Substitutions in a nanobody against a bacterial ferritin-like protein

The target is a bacterial ferritin-like domain-containing protein: MSLSNLQDLYVDELKDLYNAEHQILKALPKMAKAATAPQLKDAFNHHLEETERQVERLEQIFHDLGKTPRGKKCIGMEGLIEEGKELLKEDAEPSVKDAGLISAAQRVEHYEMAAYGTVRTYAQILGYEEQARALQETLNEEGETDHKLTELAQGSINTKAQAEEGDAEQEDMEEDMGDESSMRRNQERSYSR

The starting nanobody, numbered sequentially like the target, is: QWQLVESGGGLVQAGGSLRLSCTASGFTVRKRLTGWYRQTAGNEREWVAFIAFGGTTFYADSVKGRFTISRDNAKNTVYLQMNSLKPEDTAVYYCAATKDEYGYGDRADFYWGQGTPVTVSS

This is the structural model for those sequences.
Amino acid sequence: MSLSNLQDLYVDELKDLYNAEHQILKALPKMAKAATAPQLKDAFNHHLEETERQVERLEQIFHDLGKTPRGKKCIGMEGLIEEGKELLKEDAEPSVKDAGLISAAQRVEHYEMAAYGTVRTYAQILGYEEQARALQETLNEEGETDHKLTELAQGSINTKAQAEEGDAEQEDMEEDMGDESSMRRNQERSYSR
Amino acid sequence: QWQLVESGGGLVQAGGSLRLSCTASGFTVRKRLTGWYRQTAGNEREWVAFIAFGGTTFYADSVKGRFTISRDNAKNTVYLQMNSLKPEDTAVYYCAATKDEYGYGDRADFYWGQGTPVTVSS
Repeated sequence: MSLSNLQDLYVDELKDLYNAEHQILKALPKMAKAATAPQLKDAFNHHLEETERQVERLEQIFHDLGKTPRGKKCIGMEGLIEEGKELLKEDAEPSVKDAGLISAAQRVEHYEMAAYGTVRTYAQILGYEEQARALQETLNEEGETDHKLTELAQGSINTKAQAEEGDAEQEDMEEDMGDESSMRRNQERSYSR
Repeated sequence: QWQLVESGGGLVQAGGSLRLSCTASGFTVRKRLTGWYRQTAGNEREWVAFIAFGGTTFYADSVKGRFTISRDNAKNTVYLQMNSLKPEDTAVYYCAATKDEYGYGDRADFYWGQGTPVTVSS
């Protein structure tokens, strides 16, 4: 395809995004299955539903343009998903694996935010107001997913840190309440891992 | 044991109508790209219509306005309603569905039916 004008670039970028979304649709159920934390599983499953709707929005845009959505592979998304798969092959504690899944998912979200922001702006310049609104809706959803993943990452990091230091915090609390009793109880439960 | 079984082909006069059906077994058509292709002797299969992952429909220019594709997830069936048939529509019609749910990638492999012949006489 010759990229002779902004319209051609717009369509080309939309085809790239459509392929990327399908790669994400195939990955999300696997990520949900691999996740341990219930809130992370829920986030992946919810985002699967959002991604299905995002694909539907792209299909309607292609229909309105008189174009089919096929003909392009998103190499960038393929690479991001492959990096996530390689991370899942590592032996890791469940909380560490969850942290890795969040890291991989956020890289995907930021790729999408850049791409959707770009095509939304192209649609605006080209005068496609309804398409621009649909693309903006998807951009907002990706941003909210990114924020949810950040909240879970902070919770996952805290949970991991608290599990490793939970005995220390209990020892500190029990030392404040009474050294002799606190030390004996701390010794009995302080290093289970 | 995957299978796609087409039915509804046959002989029809120009201007007539046919409805093709394609029923899947061993997998569901839910959330899959499904479509119809057609083939004449000595030529490659020609795309006719898709119903995309999200349910939006797409048609080759040669059939727009005359053919309608639909998918019934409850019956595990894809349909092609063919109206205003022309002799040029004479072909073997093949149903196709992606092997993977959510499949629509650059190398999507399809399950293919055995084909149902359609002959449109002038």

All structures and binding effects described here are predicted by computation rather than measured at the bench.

Q: What does D to N at position 106, in the nanobody's CDR3, do?

A: The mutant ranks worse than the start, which remains the running best. D106 has no stable target contact, and the mutant cannot be placed reliably, so contacts do not explain the cost of removing this charge.

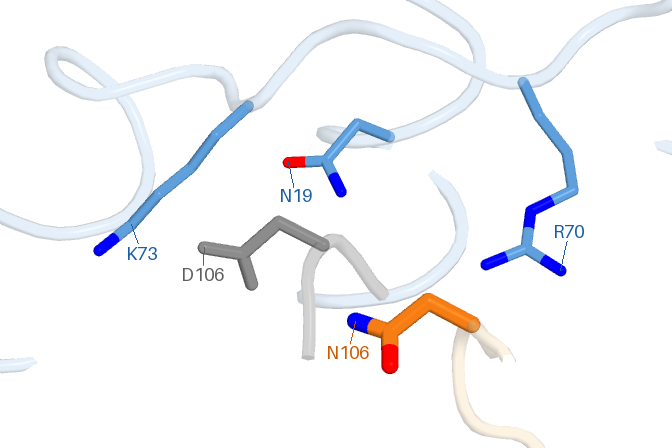
D to N at position 106, overlaid on the earlier pose near target N19, R70 and K73, with the old side chain gray, the new one orange and target residues blue. Only one of the repeated predictions is pictured each time, with dashes for its possible hydrogen bonds; the text follows the consensus of the predictions, so the two can differ.

Q: How about Y to Q at position 104 with D to W at position 106?

A: The pair ranks far lower and is dropped. Binder Y104 originally rests against target Y18 and H22. Losing that aromatic contact may matter, but the mutant's pose is uncertain, and the bulky tryptophan could also be responsible.

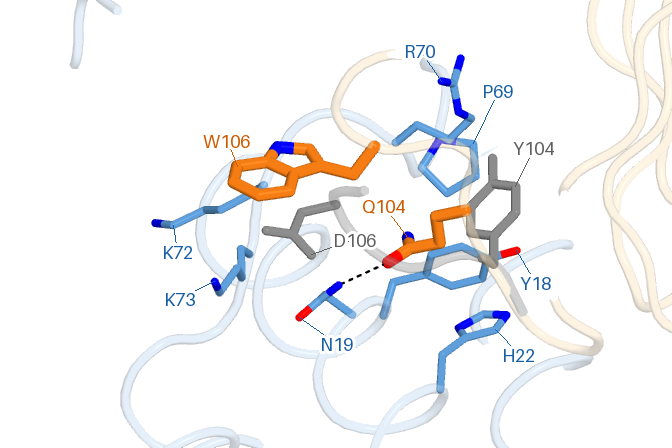
Y to Q at position 104 and D to W at position 106, with target Y18, H22 and R70.

Q: What comes of F to P at position 53, Y to N at position 102 and Y to F at position 104?

A: Together they are expected to hurt badly, and the start stays. Binder F53, in CDR2, lies against target H22, L25, E52 and V55, while binder Y102 touches target L25 and hydrogen bonds to H22 and E52. Both rings go, along with the hydroxyl of binder Y104. No dependable pose results, and the effects cannot be separated.

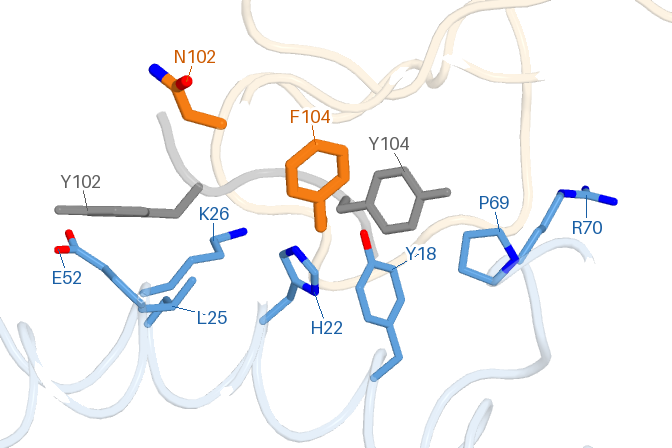
Y to F at position 104 and Y to N at position 102, with target Y18, H22, L25 and E52.

Q: Does K to R at position 31, in CDR1, change anything?

A: It ranks about the same and is not kept. The lysine's salt bridge to target E52 disappears. Possibly in compensation, binder T56 gains a hydrogen bond to target E59, and binder Y102 settles against target H22.

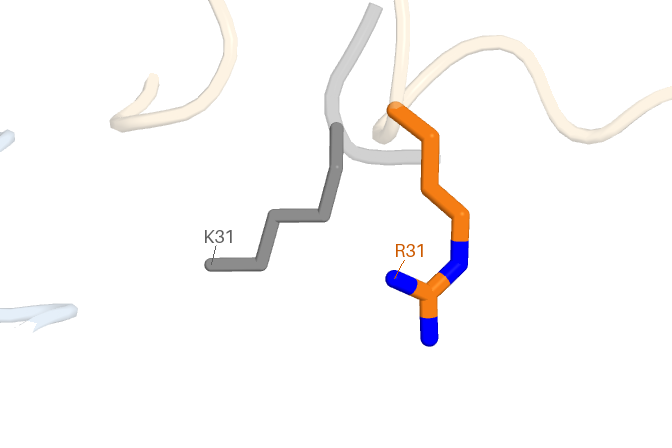
K to R at position 31, with the old binder overlaid on the new pose.

Q: What about A to R at position 52, T to H at position 56 and Y to L at position 104?

A: This mutant ranks far worse and is discarded. The binder's small A52 and T56 both sit against target E59, so larger replacements may crowd that helix. Leucine also removes the ring facing target Y18 and H22. Without a trustworthy pose, both explanations are tentative.

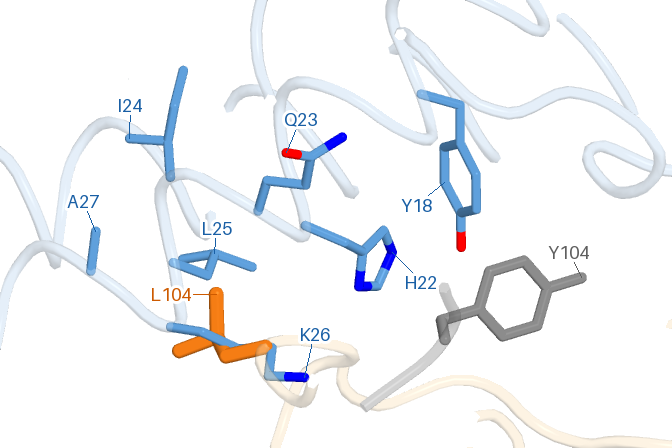
Y to L at position 104, overlaid on the earlier pose near target Y18, H22 and K26.

Q: How do D to E at position 106 and R to K at position 107 fare?

A: They rank higher, giving a new running best. Neither old residue holds a steady contact, and both new ones only graze target R70. Binder T56 gains a hydrogen bond to target E59, and binder Y102 trades its backbone hydrogen bond with target H22 for packing. Binder F50 and D100 lose touch with target R70 and K26, respectively. This mixed exchange offers no clear cause.

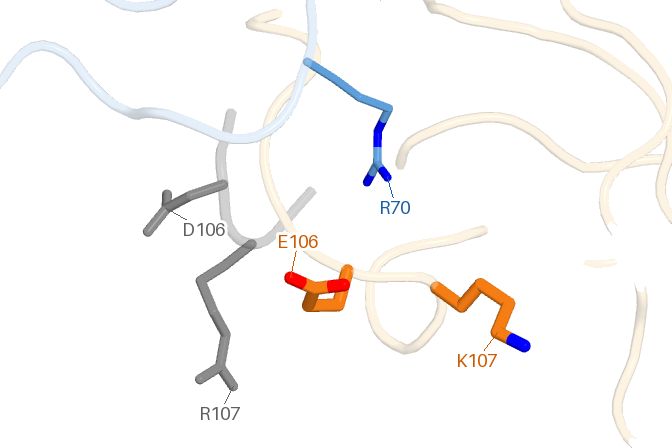
D to E at position 106 and R to K at position 107 beside target R70, with the old binder overlaid on the new pose.

Q: What happens with K to R at position 31, G to A at position 54 and K back to R at position 107?

A: The combination ranks better, and all three carry forward. Binder A54 keeps glycine's backbone hydrogen bond to target E59 and adds packing against E56. Binder Y104 gains a backbone hydrogen bond with target K72, while neither arginine makes a lasting contact. The added methyl plausibly contributes, though it is not tested alone.

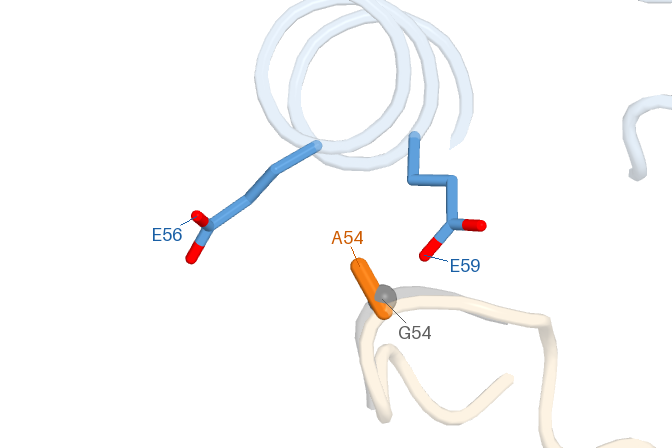
G to A at position 54, with target E56 and E59.

Q: What is the effect of F to L at position 110?

A: It is expected to hurt greatly, so F110 stays. Both side chains lie against target R70, and binder Y37 even gains a hydrogen bond to it. A flat ring may suit arginine's charged, planar end better than leucine does.

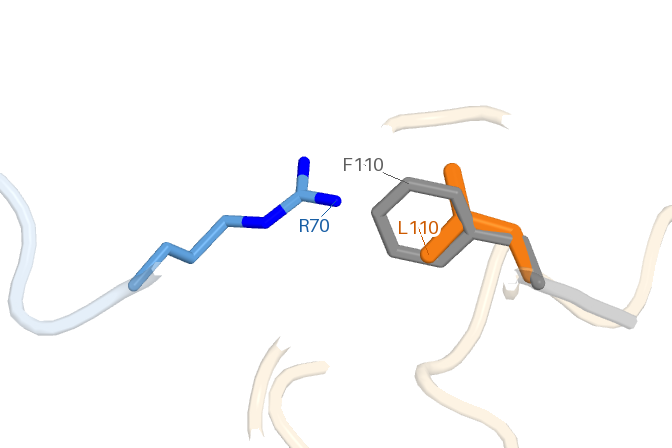
F to L at position 110, with target R70.

Q: And F to L at position 53, D to E at position 100 and F to Y at position 110?

A: These rank lower and are left behind. The pose moves, with binder E100 forming a salt bridge to target K26 and binder Y110 hydrogen bonding to target R70 in place of packing. Binder L53 still touches target H22 and V55 but misses L25 and E52, suggesting that it fills this patch less fully.

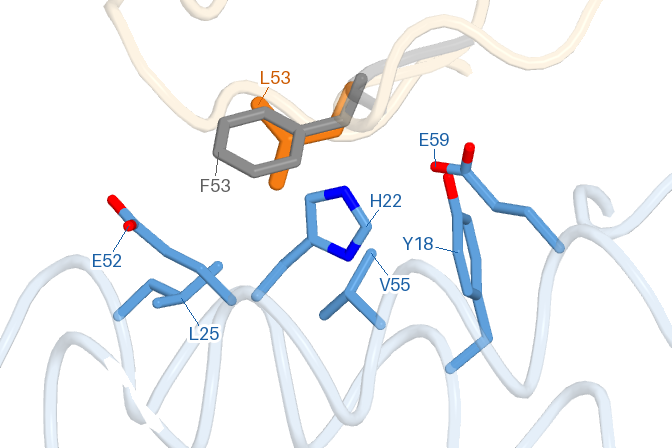
F to L at position 53, with target H22, L25, E52 and V55.

Q: Where do T to Y at position 56 and Y to S at position 102 land?

A: They rank far lower, leaving the running best unchanged. Binder Y56 keeps contact with target E59 and H63 and reaches Q60, but loses threonine's hydrogen bond to E59. Binder S102 still meets target H22 and Q23 but falls short of K26. Either loss could contribute.

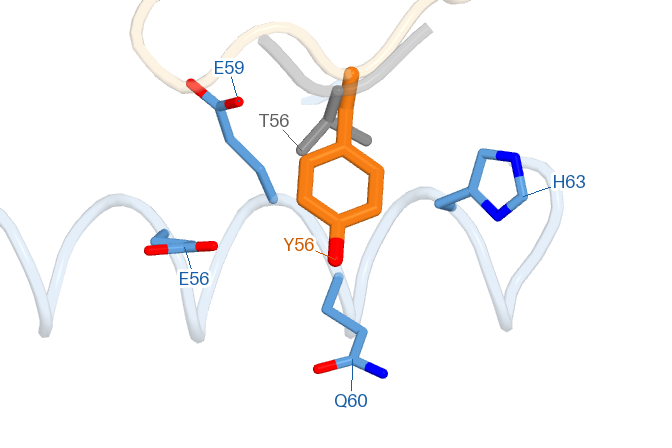
T to Y at position 56, with target E59, Q60 and H63.

Q: What follows from F to H at position 50, F to N at position 53 and A to F at position 54?

A: The mutant ranks far worse and is set aside. No reliable pose emerges. Binder F50 only brushes target T68 beforehand, so likelier causes are lost hydrophobic packing at position 53 or crowding where binder A54 meets target E56.

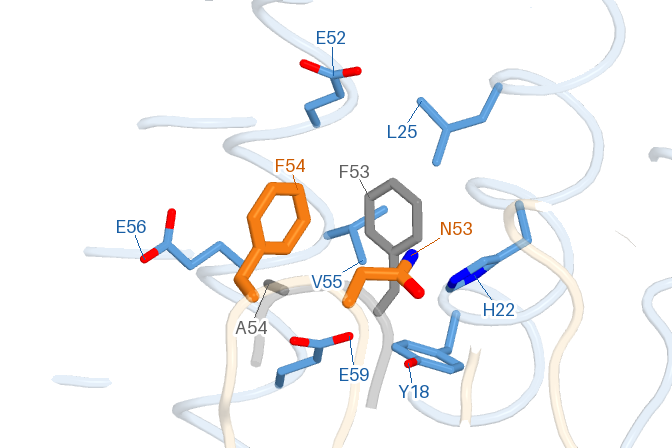
F to N at position 53 and A to F at position 54, with target L25, V55, E56 and E59.

Q: How about F to Y at position 53, A to D at position 108 and F to Y at position 110?

A: The rank is essentially unchanged, and none is kept. Binder Y53 preserves phenylalanine's contacts and adds a hydrogen bond to target E52, which also pairs with binder R30. At target R70, binder Y110 swaps packing for a hydrogen bond, and binder D108 loses alanine's faint contact. Retaining both rings may explain the tolerance.

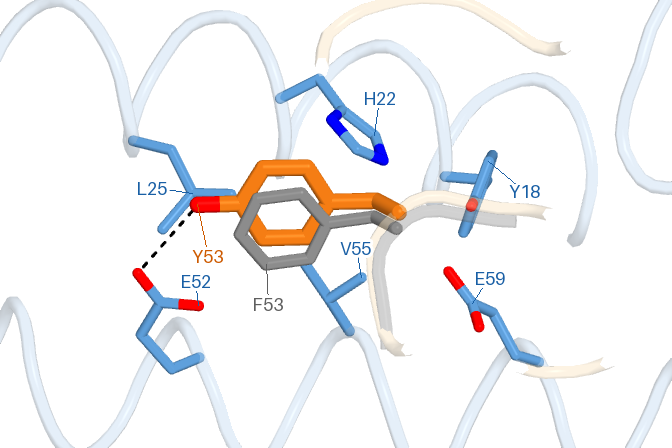
F to Y at position 53, with target H22, L25, E52 and V55.

Q: What does A to V at position 108 do?

A: It ranks far worse, so alanine stays. Binder A108 only skims target R70, and valine finds no stable contact. The binder shifts, however, and its Y102, Y104 and F110 lose contacts with target K26, K72 and R70, respectively. The branched side chain may disturb CDR3's shape.

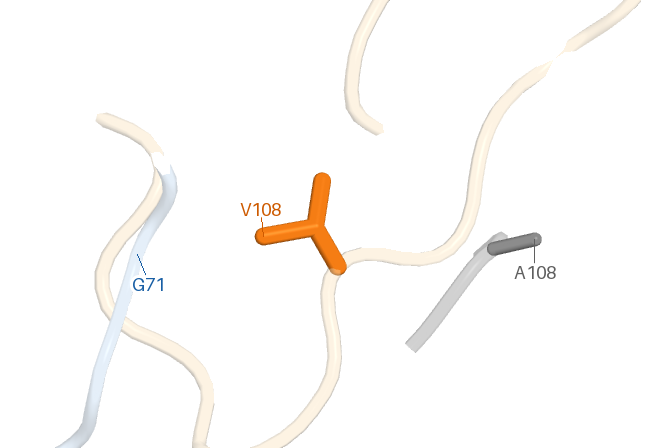
A to V at position 108 near target G71, with the old binder overlaid on the new pose.

Q: How does T to N at position 56 compare?

A: The substitution is expected to hurt severely and is rejected. Asparagine keeps the hydrogen bond to target E59 but loses the packing against H63. Binder Y102, Y104 and F110 also lose contacts, although R31 and D100 gain salt bridges. The hydrogen bond alone is apparently not enough here.

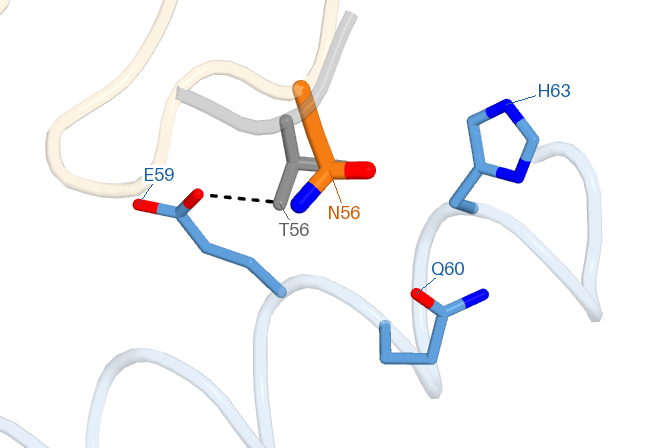
T to N at position 56, with target E59, Q60 and H63.

Q: What about F to N at position 53 on its own?

A: This ranks far lower, and F53 remains. Asparagine hydrogen bonds to target H22 and keeps contact with V55 and E59, but gives up packing against H22, L25 and E52. With leucine's mutant ranking lower and tyrosine's level, this suggests that the patch favors a broad ring.

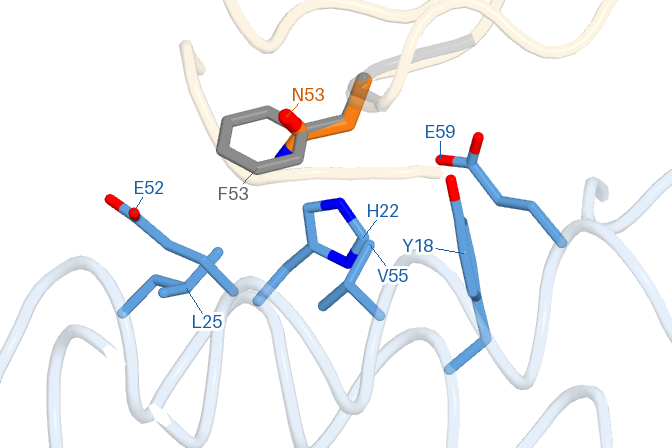
F to N at position 53, with target H22, L25, E52 and V55.

Q: What happens with G to D at position 103?

A: It ranks higher and becomes the running best. Neither residue steadily touches the target. Binder R31 and D100 gain salt bridges to target E52 and K26, respectively, and binder Y102 moves from target H22 to L25, while binder A52 and F58 shed some packing. Aspartate may restrain the loop, but both bridges also appear in poorly ranked mutants, so they cannot explain the gain alone.

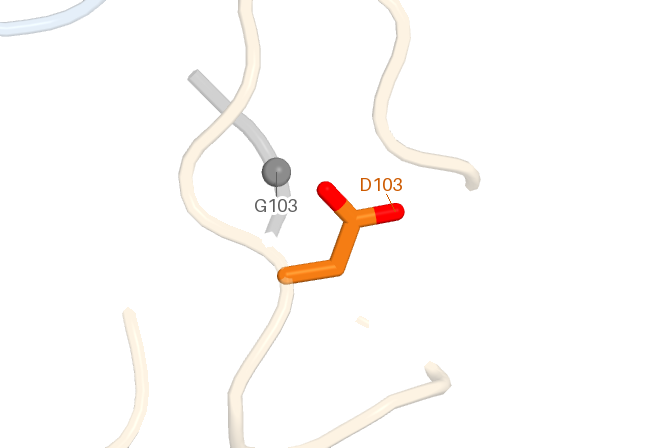
G to D at position 103 in the binder.

The overall best ranks far higher than the start and carries R31, A54, D103 and E106: QWQLVESGGGLVQAGGSLRLSCTASGFTVRRRLTGWYRQTAGNEREWVAFIAFAGTTFYADSVKGRFTISRDNAKNTVYLQMNSLKPEDTAVYYCAATKDEYDYGERADFYWGQGTPVTVSS

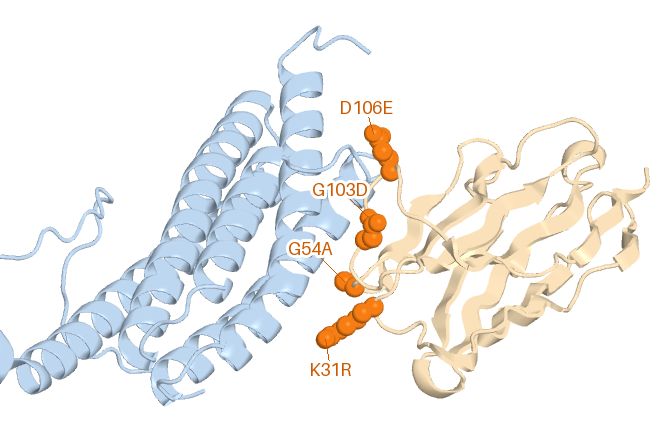
The final complex, with the target pale blue, the binder pale orange and side chains that differ from the start as orange spheres.

The predictions favor a CDR2 fitted closely to the target's helices. That means an aromatic ring at binder position 53 over target L25, E52 and V55, a small alanine at 54 beside target E56, and threonine at 56 to hydrogen bond with target E59 while touching H63. Binder F58, never varied, covers target F62, H63, T68 and P69.

In CDR3, they favor keeping Y102 near target L25 and K26, Y104 against target Y18 and H22, and acidic residues at 103 and 106, though the tyrosines and E106 are assessed only in combinations. A ring at binder position 110 also seems preferred, even though its contact with target R70 is not among the final ones. They disfavor asparagine at 53, 56 or 106, valine at 108 and leucine at 110, and they suggest that extra salt bridges do not reliably make up for lost packing.